# Minibinder design review: the methyltransferase RsmD

The target is 16S rRNA (Guanine(966)-N(2))-methyltransferase RsmD from a Dehalococcoidia bacterium.

Target sequence: MATDWSRVLDLYAGTGALGIEALSRGAEWADFVEKKPRLCALIKENLERTGFAAQGTVYCVSAAKALSILDGEYGILFMDPPYADSSLTTTAEKLASSRLVGKESTLVIEHSRRVPLKERYGDFHQIKNLHHGDSYVSVYQYAEGES

Starting binder: MSLRERLREFIERVIEFIERDGESEDEVEKEVNRLIVLFYAIAELSGDEEEPFQTYYLLKEYR

A model of the two together, with the target as the first chain:
Amino acid sequence: MATDWSRVLDLYAGTGALGIEALSRGAEWADFVEKKPRLCALIKENLERTGFAAQGTVYCVSAAKALSILDGEYGILFMDPPYADSSLTTTAEKLASSRLVGKESTLVIEHSRRVPLKERYGDFHQIKNLHHGDSYVSVYQYAEGES
Amino acid sequence: MSLRERLREFIERVIEFIERDGESEDEVEKEVNRLIVLFYAIAELSGDEEEPFQTYYLLKEYR
């Protein structure tokens, strides 16, 4: 499985754990999206303490706003919105059809056992499904010639 | 501090944040399980399982 580590998007960043873990594994850049100002400040502090402050930007906006203002394709995109059936699927569809993904992109989506995700969103197909407890992660990559 | 030491400290601070911010044992468990599976996914995508597994196991041990 080929993965593009050039730019990472952490769309519901929280503490920044996902984006920072990706940077620690060789990602070149990470953008962090978080709407709560207290958490945005925390992400900036965490970037400083881990030594990654020069390799990321924190956007203190909602995920919806971020989708409208961010530009350029990401190699890895993390998404773990609040658990809601229609909201989760709708957001995944919007992301998969957005200008932020390209053929080299990998989508990493967290969901609960009770909210299974689709086999595909646009041209992105599920290539892996992992779990720990009731938490699941579905991974999607571009696949030409859908069947 | 080495990168490994900074990351360990970072994960410990993330766990402390989850424990402080959680209102119940169940809520804290759910948040930690979420990070465990996401970190495992990142490790698998990277193909470098040694260092990623150490961070991952640190999360599991705090449970």

All structures and binding effects here are model predictions, and experiments might show otherwise.

## The target surface around Ser24

The first design, L7M+V14Y+A43E+T55Y, makes predicted binding much weaker. Met7 extends helix 1's contact from target Ser24 to Ile20 and Thr50, while the new tyrosines meet target Thr15 and Glu21. Glu43 only grazes the target. Binder Phe17, Tyr40 and Ile42 each lose a contact, suggesting that the added bulk disturbs the fit.

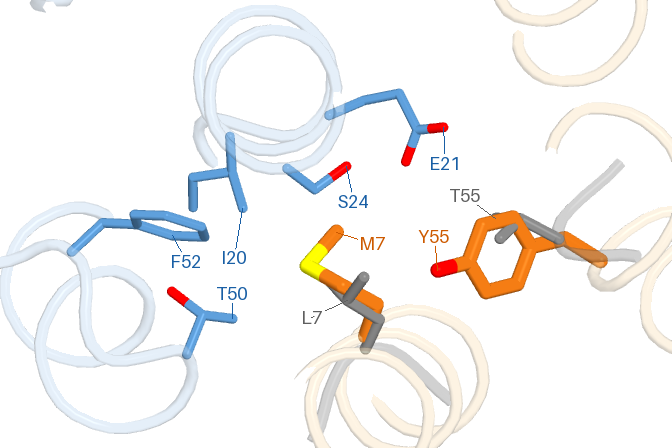
L7M and T55Y near target Ile20, Glu21 and Ser24, with old side chains gray, new ones orange and target residues blue. Here and below, any dashes link polar atoms that lie close in one sampled model; a bond that most other predictions lack is treated as absent in the text.

With L7M+K30R, computed binding goes up, and this design becomes the parent. Met7 keeps target Ser24 and adds Ile20, a nonpolar partner suited to its flexible side chain. Arg30, on helix 2, gives up the lysine's contact with target Tyr83 and only brushes Ser135. Methionine is the more apparent explanation, though neither edit is tested alone.

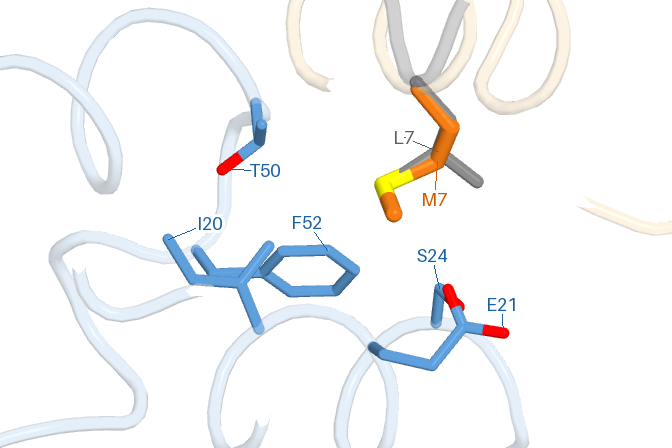
L7M beside target Ile20, Ser24 and Thr50.

M7E+R13A is strongly disfavored by the calculation. Glu7 hydrogen-bonds to target Ser24, but loses Ile20 and brings a negative charge near Glu21. Farther along helix 1, alanine removes Arg13's salt bridge to target Glu45 and hydrogen bond to Asn46. Either change could be costly.

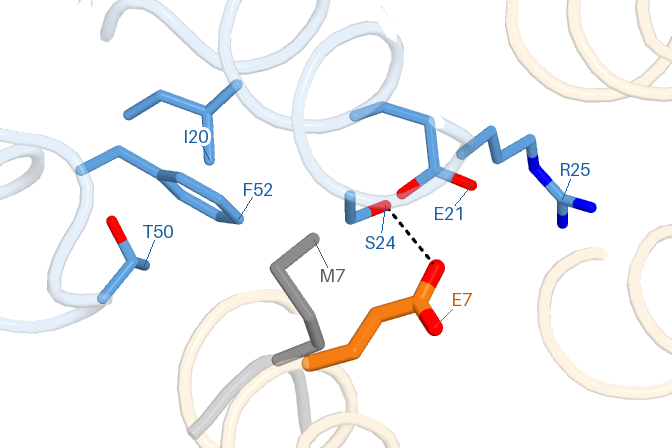
M7E among target Ile20, Glu21 and Ser24.

## Phe52, the target's strands and the Leu18 patch

For L3A+A41V, predicted binding is weaker. Alanine is too short to keep Leu3's contact with Phe52 in a target loop. Val41, on helix 2, settles against target strand residues Val108 and Val137, but binder Ile42 loses target Trp5. The new packing apparently does not repay these losses.

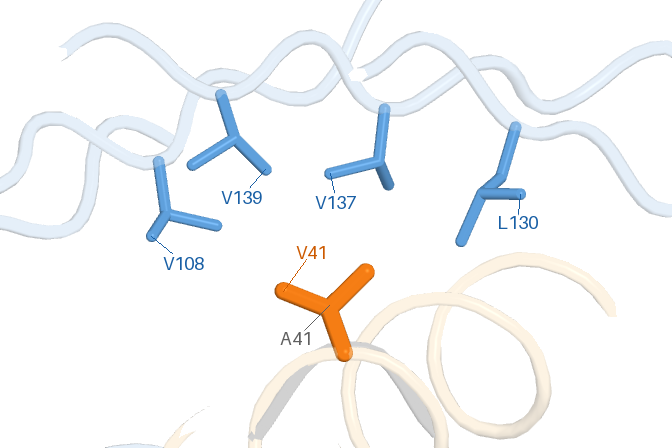
A41V facing target Val108, Leu130 and Val137.

Computed binding goes down with L38K+F39H, both in helix 2. Lys38 forms a salt bridge to target Asp80 but loses Val137. His39 retains target Glu21 while dropping the phenylalanine's contacts with Ala17 and Leu18. This patch seems to value nonpolar coverage over an extra charge pair.

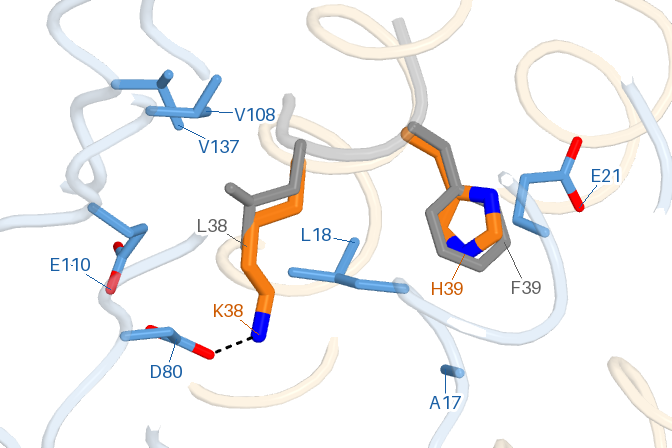
L38K and F39H with target Ala17, Leu18, Glu21, Asp80 and Val137.

L3V+A43I leaves predicted binding about the same, so the parent stays. Unlike alanine, valine at position 3 still reaches target Phe52, suggesting that a modest hydrophobic side chain suffices. Ile43, like the alanine it replaces, hardly meets target Arg25.

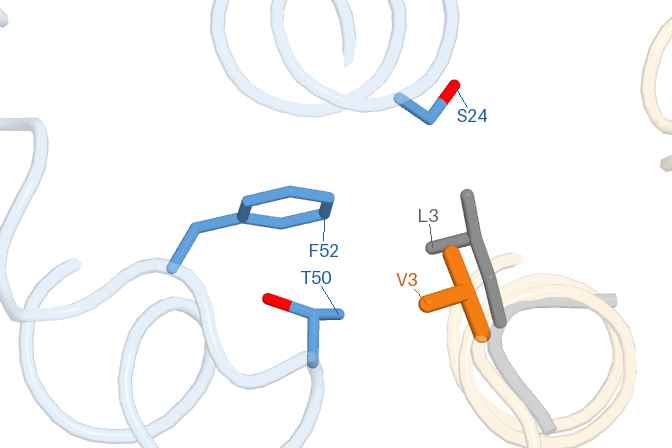
L3V next to target Phe52, Ser24 and Thr50.

The calculation disfavors R6H+L38M+A41R+L45M. His6 trades the arginine's packing and backbone hydrogen bond at target Thr50 for a bond to the backbone of Arg49. Both methionines reach additional hydrophobic strand residues, including target Val108. Arg41, however, places a positive charge near target Lys128, and that repulsion may offset the packing.

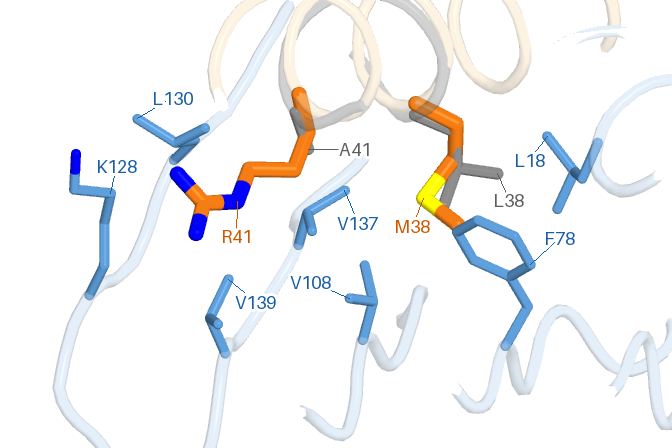
L38M and A41R near target Phe78, Val108, Lys128 and Leu130.

## The Glu45 helix, the His132 loop and neighboring contacts

With F10Y+R13Y, computed binding drops sharply. Tyr10 preserves the phenylalanine's packing on target Ala17, Ile20, Asn46 and Thr50, and adds hydrogen bonds to the backbone of Thr15 and Ala17. Tyr13 lies against target Leu42 and Arg49 but loses the polar links to Glu45 and Asn46. That loss is the likelier cause, although partly burying Tyr10's hydroxyl could also cost something.

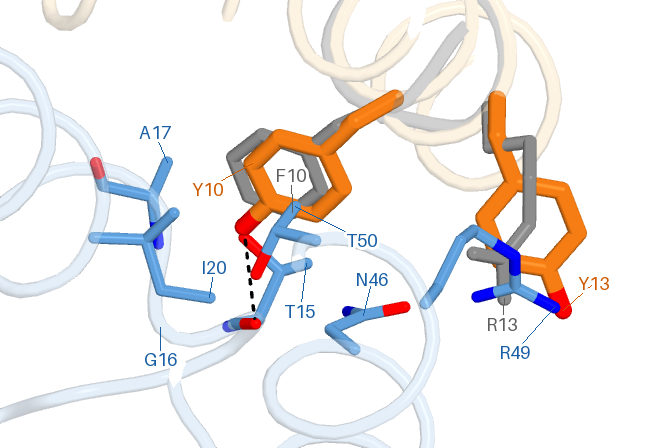
F10Y and R13Y near target Thr15, Ala17, Asn46 and Arg49.

M7L+E25D+R30K+V37I gives weaker predicted binding. Ile37 keeps the valine's contacts around target Leu130 and Val137 and adds His132, while binder position 25 stays off the interface. The other edits restore the starting residues, and Leu7 loses target Ile20. This fits a benefit from Met7, Arg30 or both, leaving the effect of Ile37 unresolved.

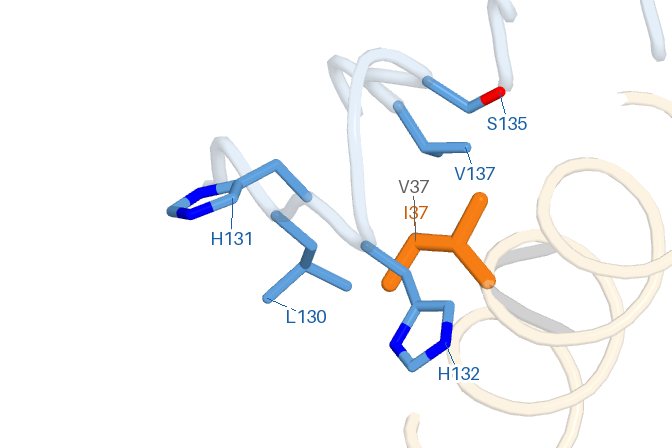
V37I against target Leu130, His131, His132, Ser135 and Val137.

Computed binding also goes down for L35I+F39L. Position 35 is marginal with either side chain. Leu39, like histidine before it, keeps target Glu21 but misses Ala17 and Leu18, and binder Thr55 loses its hydrogen bond to Glu21. Hydrophobicity alone seems insufficient at position 39, where the phenyl ring covers more surface.

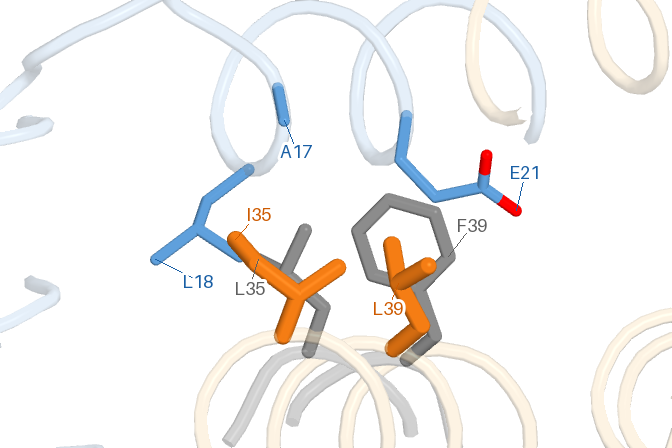
F39L and L35I beside target Ala17, Leu18 and Glu21.

R13K+V14A+S46A+R63K makes predicted binding far weaker. Lys13 keeps the positive charge and still rests on target Arg49, yet bonds to neither Glu45 nor Asn46. Arginine's longer reach and branched hydrogen-bonding group may be what this site needs. Lys63 also loses the binder tail's hydrogen bond to target His132, whereas the alanines change contacts little.

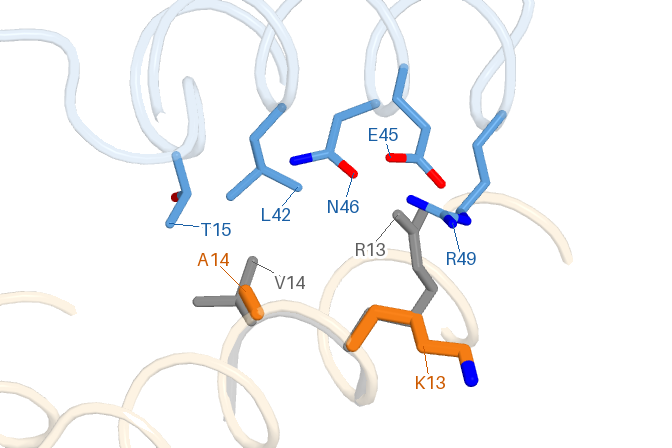
R13K and V14A near target Thr15, Glu45, Asn46 and Arg49.

The calculation strongly disfavors R6Y+R13V+L35K+I36Q. No reliable binding arrangement emerges, so the new contacts are unknown. The edits remove the parent's arginines at target Thr50 and Glu45, replace Ile36 against target His132, and put a charge near target Leu18. Any of these could contribute.

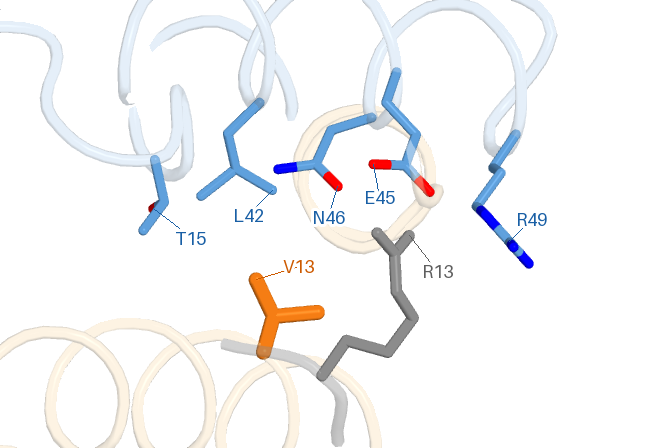
R13V laid onto the parent's pose, near target Glu45, Asn46 and Arg49.

Computed binding is essentially unchanged by G22A+N33D+E51D+T55S, and the parent is retained. Asp33 rests on target His132 as asparagine did, and the loop positions 22 and 51 make little or no contact. Ser55, on helix 3, loses the threonine's hydrogen bond to target Glu21, which appears dispensable in this combination.

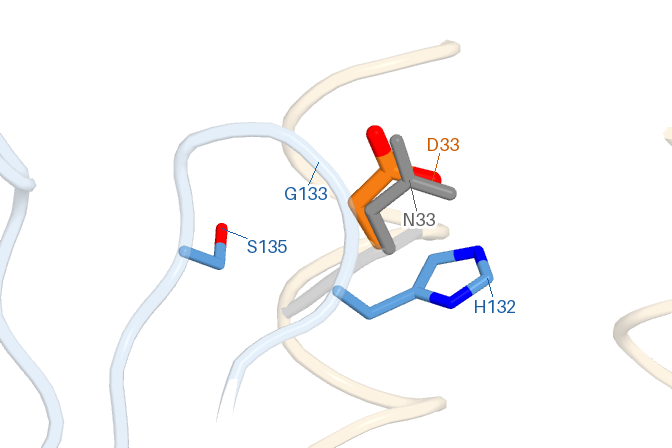
N33D beside target His132, Gly133 and Ser135.

## Helix 2 against Glu21, Phe78 and Trp5

Predicted binding is much weaker with M7E+V14I+A41Y+I42A, and the complex cannot be modelled with confidence. In the parent, Ile42 contacts target Trp5, Leu18, Glu21, Arg25 and Phe78, a space alanine would probably leave underfilled. Tyr41 may crowd the target's strands, and Glu7 again replaces the methionine that meets target Ile20. The separate effects, including that of Ile14, are unknown.

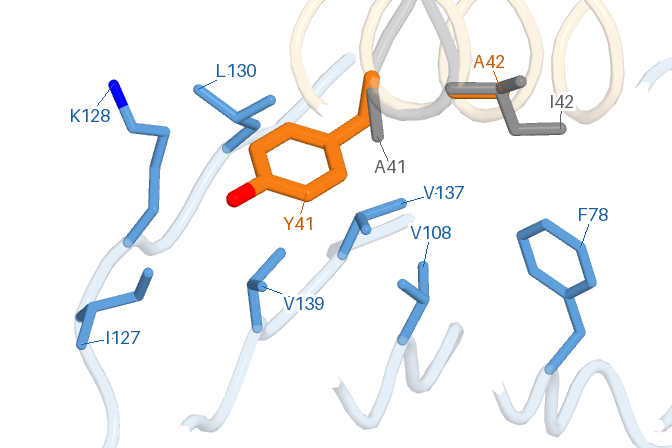
I42A and A41Y with target Phe78, Val108, Leu130 and Val137.

D26E+F39A lowers computed binding. Position 26 has no stable target contact as either acid, while Ala39 loses the ring's packing on target Ala17, Leu18 and Glu21. Together with the histidine and leucine designs, this points to Phe39 as a useful contact.

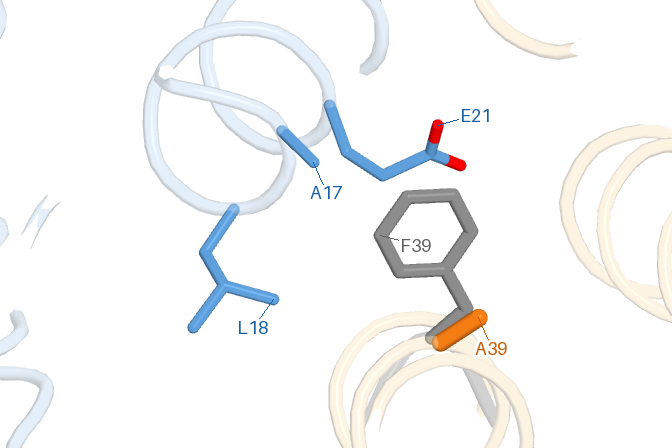
F39A opposite target Ala17, Leu18 and Glu21.

With N33D+I42Q+L45M+S46A, computed binding goes up, and the edits are carried forward. Gln42 keeps contact with target Glu21 and Phe78 and hydrogen-bonds to the backbone of Leu18 and Ala22, plausibly filling the space while satisfying its own polar group. Met45 keeps target Trp5 and exchanges Thr106 for Thr3, Ile76 and Val108. Asp33 stays on target His132. Ala46 keeps Trp5 but loses target Arg25, which gains a salt bridge from binder Asp48. Gln42 is the only edit absent from earlier designs, but the gain belongs to the combination.

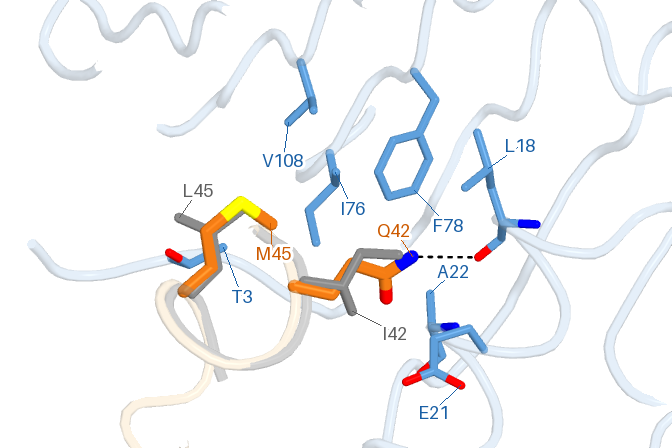
I42Q and L45M among target Leu18, Ala22, Ile76, Phe78 and Val108.

## The whole interface

The best design carries L7M+K30R+N33D+I42Q+L45M+S46A. Its predicted binding is much stronger than the starting binder's, and its interface is modelled with confidence.

Final binder: MSLRERMREFIERVIEFIERDGESEDEVEREVDRLIVLFYAQAEMAGDEEEPFQTYYLLKEYR

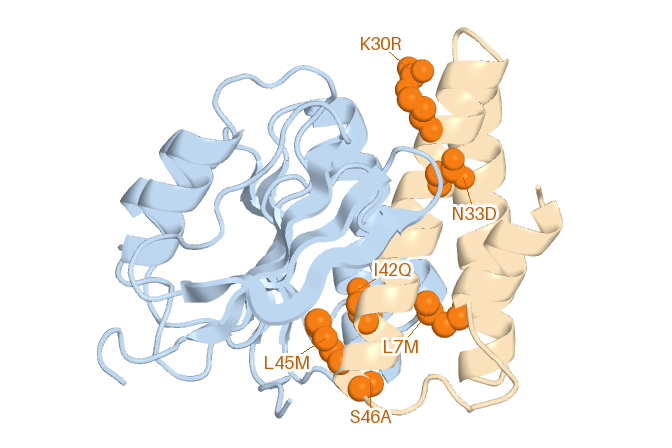
The final complex, with the target pale blue, the binder pale orange and side chains that differ from the start as orange spheres.

On helix 1, the predictions favor arginine at position 13, facing target Glu45. Every design replacing it, even with lysine, has much weaker computed binding, though each carries other edits too. They also favor methionine at 7 against target Ile20 and Ser24, a hydrophobic residue at 3 long enough to reach target Phe52, and retention of Arg6 and Phe10 near target Thr50.

On helix 2, the predictions favor phenylalanine at 39 over target Ala17 and Leu18, with nonpolar residues at 37 and 38 against the target's strands. Gln42, bonded to the target backbone, is favored together with Met45 and Ala46 near target Trp5. Binder Arg34, Glu44 and Asp48 form salt bridges with target Asp80 and Glu110, Lys128, and Arg25, respectively, although no design tests them.

The disfavored designs suggest avoiding an acid at 7, lysine at 38, enlargement of Ala41, and alanine at 3, 39 or 42. Overall, the predictions favor keeping the target's nonpolar patches covered and placing polar groups where they can reach a partner.